A protein surface that mixes oily side chains with charged ones asks two things of a binder: cover the hydrocarbon closely, and compensate any polar group that loses its water along the way. The site here, on a BRCA1 C Terminus (BRCT) domain-containing protein from Desulfobulbaceae, is such a mixture, and the binder is a 124-residue nanobody.

Target sequence: MSLTEYFANSENREMIASLLDLGLTIETVVQGNSENNPLEGAIFLFTGSLSQMSRNEAKQLVKDLGGRVVSGLSKKVTHLVAGEKAGSKLKKAAELGVTVVDESAFLRIVGRT

Starting nanobody: QVQLVESGGGLVQTGDSLRLSCAASGRTYILVAMGWFRQAPGKERELVAAIKVFSGRTYYADFAKGRFTISRDNAKNMLYLRMSSLKPEDTAVYYCAAGTYLPNIYNPEEYDYWGQGTQVTVSS

This is the structural model for those sequences.
Amino acid sequence: MSLTEYFANSENREMIASLLDLGLTIETVVQGNSENNPLEGAIFLFTGSLSQMSRNEAKQLVKDLGGRVVSGLSKKVTHLVAGEKAGSKLKKAAELGVTVVDESAFLRIVGRT
Amino acid sequence: QVQLVESGGGLVQTGDSLRLSCAASGRTYILVAMGWFRQAPGKERELVAAIKVFSGRTYYADFAKGRFTISRDNAKNMLYLRMSSLKPEDTAVYYCAAGTYLPNIYNPEEYDYWGQGTQVTVSS
Repeated sequence: MSLTEYFANSENREMIASLLDLGLTIETVVQGNSENNPLEGAIFLFTGSLSQMSRNEAKQLVKDLGGRVVSGLSKKVTHLVAGEKAGSKLKKAAELGVTVVDESAFLRIVGRT
Repeated sequence: QVQLVESGGGLVQTGDSLRLSCAASGRTYILVAMGWFRQAPGKERELVAAIKVFSGRTYYADFAKGRFTISRDNAKNMLYLRMSSLKPEDTAVYYCAAGTYLPNIYNPEEYDYWGQGTQVTVSS
């Protein structure tokens, strides 16, 4: 059933209206389902290679825990995860005051140690 | 390793205010949340308040709402608990705690690092 079909049914609209009268919103219910996000507010950048998982697996794990993954270094990055061959981004991270973590620290942060 | 050291406890009277401090040192960049727990004699350790390090979102036990405020100073790696309108039932040892992976922020067993505790005694 699509959302359009769901809301076309008058019984479903009355149920939704009743929930809204109790102070519930569709957005509030959805947001409540995400309250257990350990990494909310964290912004990760990966550089170099990891030994315990692929970078795609690591990026997905961060997202599953409520964090964000970006592709470019900036002051907004909370964690630069430096794998093998991390290169020039390490120097720039120090200049920007961005916290650099190695793979072992990353694994602790995501609960894989 | 992360080390946590509490301070600011003491003996106060009903209605008084008190601010607890917690200094974090070591590999603090691995922490995702910090909190205050308390334990009265004969009772289990219970959450007072917690804060997520990166979002700043706060969580409070029901008894703390409206009376206690948790805050964190990122630059100084300090966690604070301001307690107001203190009551004798607030008498407990207060612990600073921090964790690296916290699916349930209310569960003390999920916090990895603990301070030694600071006593708060509220006389009637």

However plausible they look, all structures and binding effects here are computed, not measured. Numbering is sequential along each chain, not by an antibody scheme. Each variant is built on and compared with the reference, the best design so far. At first that is the starting nanobody, which the model cannot place reliably on the target.

The first variant, I30->F/Y101->I, underperforms in silico. It adds an aromatic ring to the binding loop CDR1 and removes one from CDR3. The pose stays uncertain, so contacts cannot explain the result.

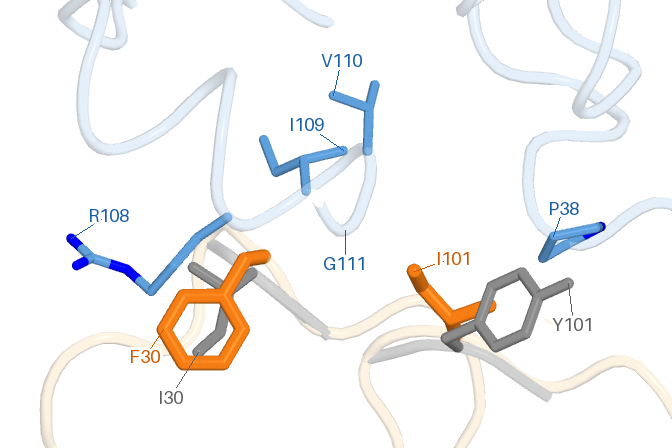
I30->F/Y101->I near target P38 and I109, with the old binder overlaid on the new pose, old side chains gray, new ones orange and target residues blue. Only one of the repeated predictions is pictured each time, with dashes for its possible hydrogen bonds; the description keeps to bonds found in a majority of the models.

Y29->L/P103->I is less likely to bind, by the model. Aliphatic side chains replace a CDR1 tyrosine and a CDR3 proline, again with no trustworthy pose to interpret.

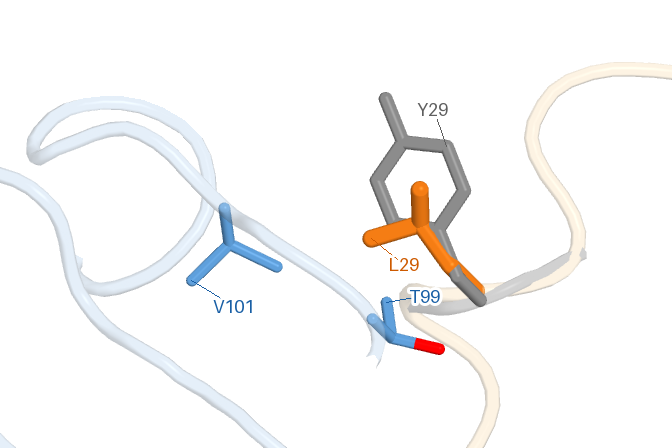
Y29->L in overlay, beside target T99 and V101.

In CDR2, S55->E/R57->I is predicted to be harmful. The loop becomes more negative, the placement remains unresolved, and the starting design stays the reference.

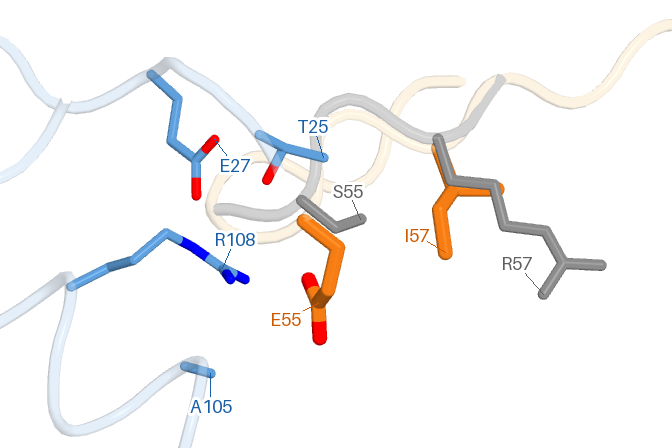
S55->E/R57->I in overlay, with target T25, E27, A105 and R108.

K52->R/T100->S outperforms in silico and becomes the reference. A credible pose emerges, with R52 lying against target P38 and S100 grazing target R108 and I109. Arginine's flat guanidinium group may suit the proline ring, but either mutation could be responsible.

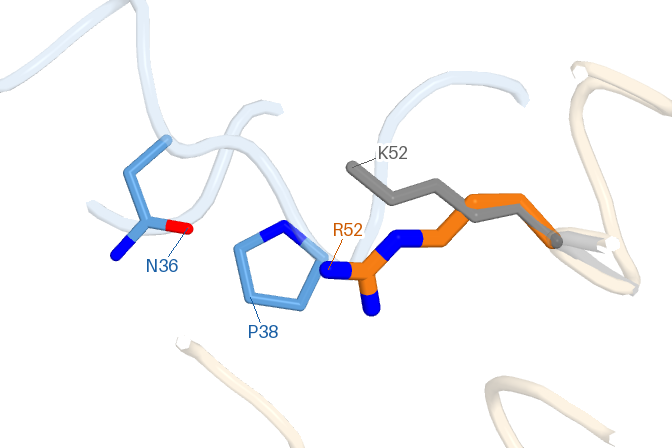
K52->R in overlay, near target N36 and P38.

With V32->M/S100->A, the modelled interaction gets much stronger, and both mutations are kept. V32 meets only target L39, whereas the longer, flexible methionine also reaches target H79 and I109. A100 settles against target R108, and the binder's Y101 gains contact with target I109. Fuller nonpolar packing is a likely reason, though the credit cannot be divided.

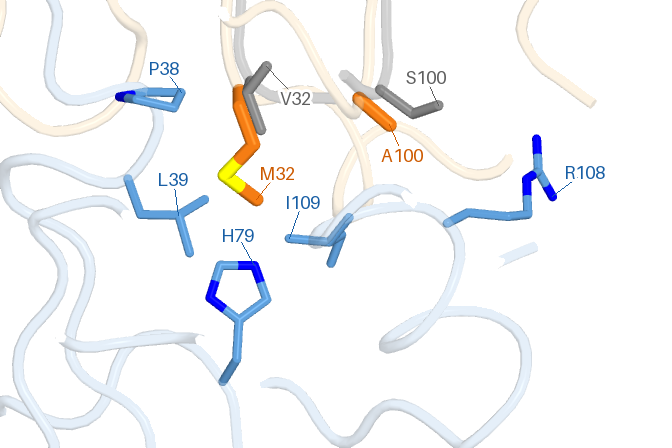
V32->M/S100->A among target L39, H79, R108 and I109.

Y29->D/M32->V is expected to reduce affinity sharply. Y29 makes a backbone hydrogen bond to target H79 and rests on target T99 and V101; aspartate keeps only the last contact. Valine merely skims target P38, L39 and I109, and the binder's Y101 loses its contact with target I109. Both shorter side chains probably leave surface uncovered.

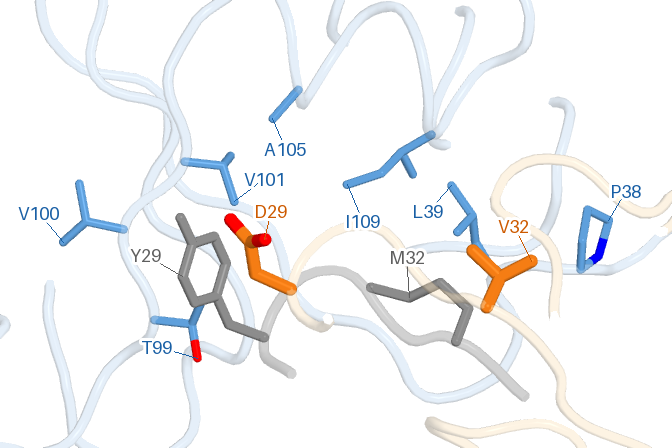
Y29->D/M32->V with target L39, T99, V101 and I109.

R57->K/Y101->F is predicted to be harmless, but brings no clear gain and is not kept. Lysine retains the charge yet loses R57's salt bridge to target E40. Phenylalanine covers target L65, I109, V110 and G111 just as tyrosine does, suggesting that the hydroxyl is dispensable.

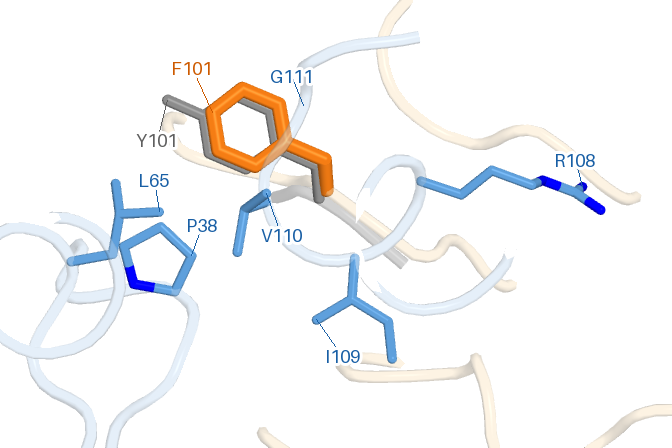
Y101->F against target L65, I109, V110 and G111.

Next, A100->N/N104->Y underperforms badly in silico. N104 has no stable partner, while Y104 hydrogen-bonds to target E27 and touches target S34. N100 still meets target R108, and the binder's I30 picks up target I109. These contacts do not explain the loss, although a larger polar group at position 100 may be costly to bury.

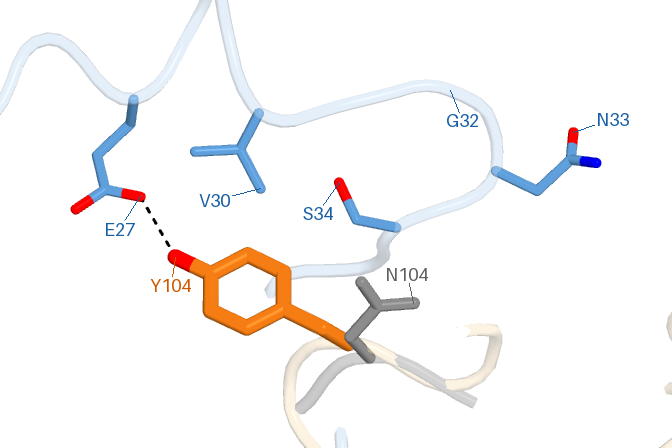
N104->Y near target E27 and S34.

I30->M/R52->H leaves the modelled interaction about the same, so the reference stands. Methionine extends position 30's reach from target A105 to target R108 and I109 as well. Histidine trades contact with target P38 for target E40 and a hydrogen bond to target N36. The binder's Y101 now meets target P38, and its L102 makes a backbone hydrogen bond to target N36. More contacts need not mean a better prediction.

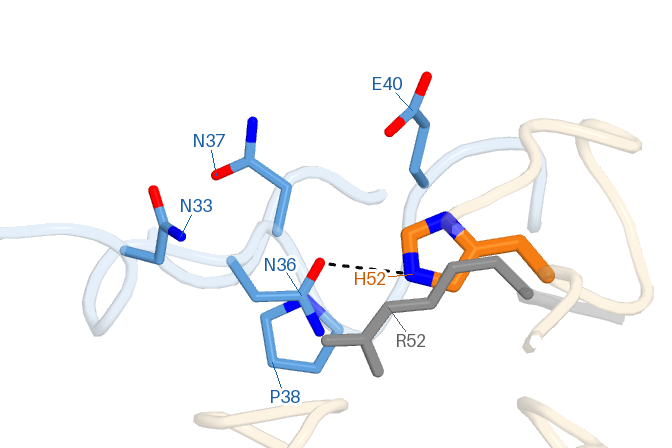
R52->H beside target N36, P38 and E40.

Y29->S/S55->G is far less likely to bind, by the model. S29 loses the tyrosine's interactions, only brushing target T99. S55 sits against target E40 and shares a backbone-to-backbone hydrogen bond with it. Glycine could make that bond in principle but does not, perhaps because it loosens the loop. New links from the binder's R52 and Y59 to target E35 do not compensate.

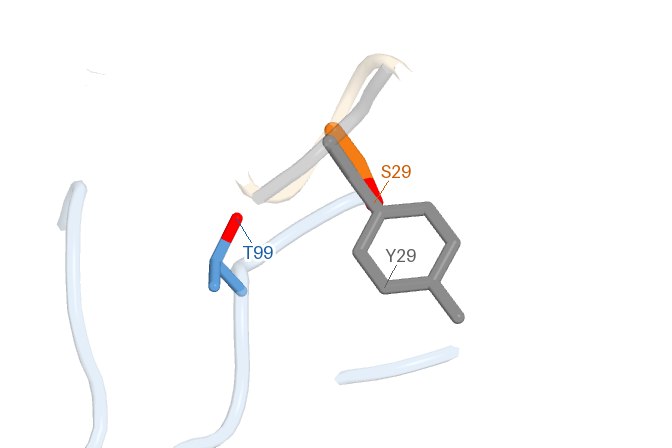
Y29->S in overlay, next to target T99.

For S55->R/R57->E, the modelled interaction gets much weaker. R55 takes over the salt bridge to target E40, but the backbone hydrogen bond disappears and E57 finds no lasting partner. Moving the positive charge is apparently no substitute for the original geometry, and the new glutamate may be repelled by this acidic stretch.

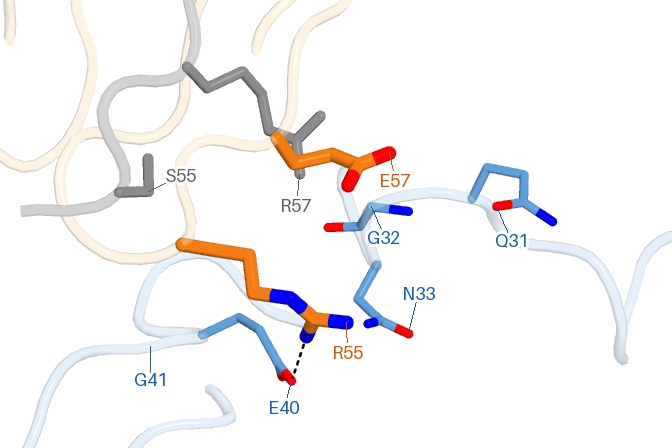
S55->R/R57->E with target N33, E40 and G41.

R52->V/F54->N is predicted to be very harmful, and the model can no longer settle on a pose. In the reference, R52 contacts target P38 while F54 spreads across target G41, A42, T78 and H79. A small polar amide is probably a poor replacement for that ring, though shortening R52 may also contribute.

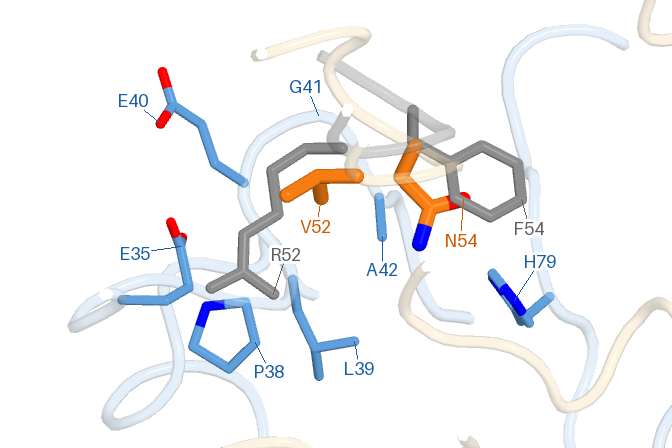
R52->V/F54->N near target P38, G41, A42 and H79.

The pair R52->A/R57->E is expected to reduce affinity greatly. Neither new side chain holds on to the target, so the contact with target P38 and the salt bridge to target E40 both vanish. This again suggests that a more negative CDR2 is a poor match for the site.

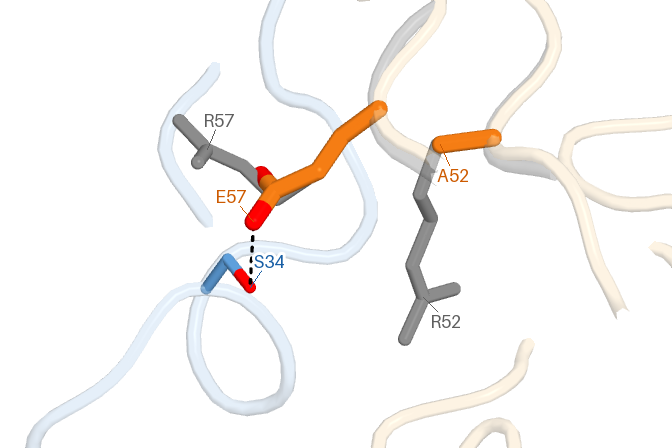
R52->A/R57->E in overlay, with target S34.

In silico, Y29->S/L102->M underperforms by a wide margin. Methionine nestles against target P38, L39 and L65, where leucine only skims the proline. Serine, however, replaces the tyrosine's interactions with a hydrogen bond to target T99, and the binder's R52 leaves target P38. Every variant lacking Y29 has fared worse, which points to the tyrosine, although it is never mutated alone.

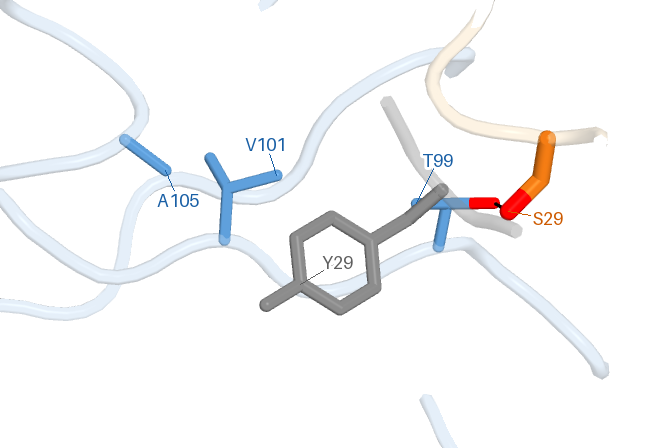
Y29->S beside target T99, V101 and A105.

Y101->F/Y106->R is expected to enhance affinity and becomes the reference. Y106 has no consistent target contact, whereas R106 forms a salt bridge with target E35. F101 keeps the tyrosine's contacts and adds target P38. Elsewhere, R52 hydrogen-bonds to the backbone of target E35, and R57 leans on target E40. Since Y101->F was earlier part of a neutral pair, the new salt bridge is a tempting explanation, but no variant isolates it.

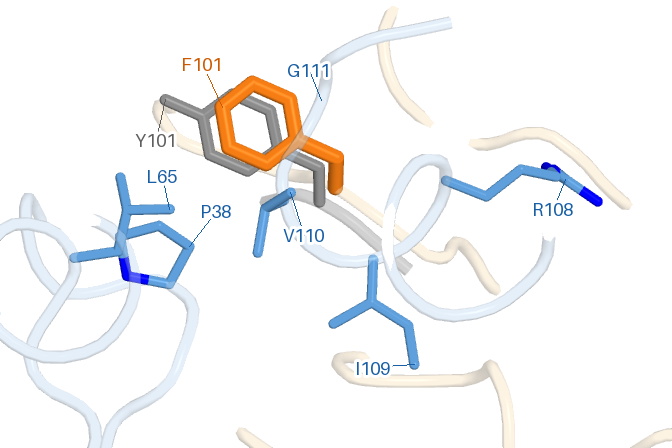
Y101->F among target P38, L65, I109 and V110.

F54->Y/P103->S is predicted to be neutral and is not adopted. Tyrosine preserves the ring's contacts and adds a hydrogen bond to target H79, which may only repay the cost of removing water from the hydroxyl. Serine, like proline, stays at the fringe of target E35, N36 and P38.

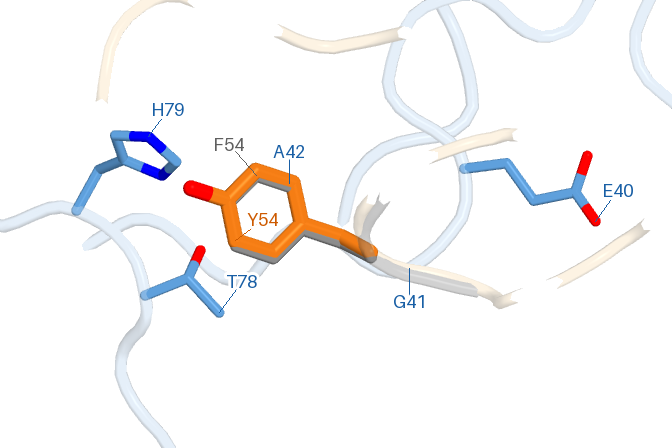
F54->Y against target G41, A42, T78 and H79.

The best design overall carries V32->M/K52->R/T100->A/Y101->F/Y106->R. By the model, it is far more likely to bind than the starting nanobody, and its interface is confidently predicted.

Final sequence: QVQLVESGGGLVQTGDSLRLSCAASGRTYILMAMGWFRQAPGKERELVAAIRVFSGRTYYADFAKGRFTISRDNAKNMLYLRMSSLKPEDTAVYYCAAGAFLPNIRNPEEYDYWGQGTQVTVSS

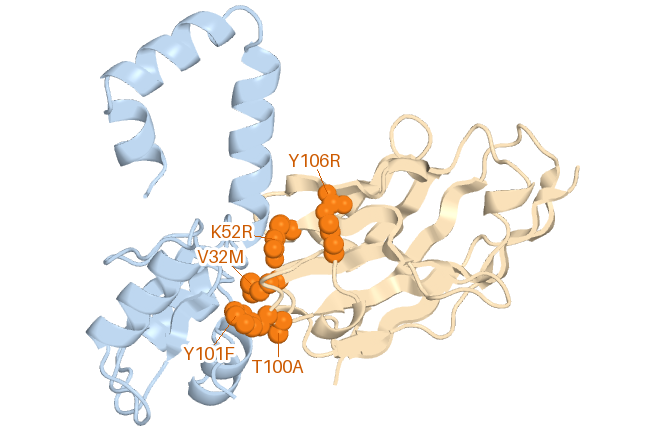
The final complex, with the target pale blue, the binder pale orange and side chains that differ from the start as orange spheres.

Against this target, the predictions favor broad nonpolar coverage. That means an aromatic ring at binder position 101 over target P38, L65 and I109 to G111, phenylalanine or tyrosine at 54 across target G41, A42, T78 and H79, and tyrosine at 29 on target T99 and V101. Methionine at 32 reaches target L39, H79 and I109, while a small alanine at 100 fits against target R108.

They also favor complementary charges. The binder's R57 and R106 pair with target E40 and E35, respectively, and its D112 pairs with target R108, which also hydrogen-bonds to the binder's Y113. Serine at 55 keeps a backbone bond to target E40, and position 52 appears to accept arginine or histidine.

Because mutations come in pairs, the warnings are inferences: avoid shrinking the side chains at 29, 32, 52 and 54, placing an acid at 57, disturbing S55 or putting a larger polar residue at 100. Extra contacts elsewhere do not make up for such changes in the model.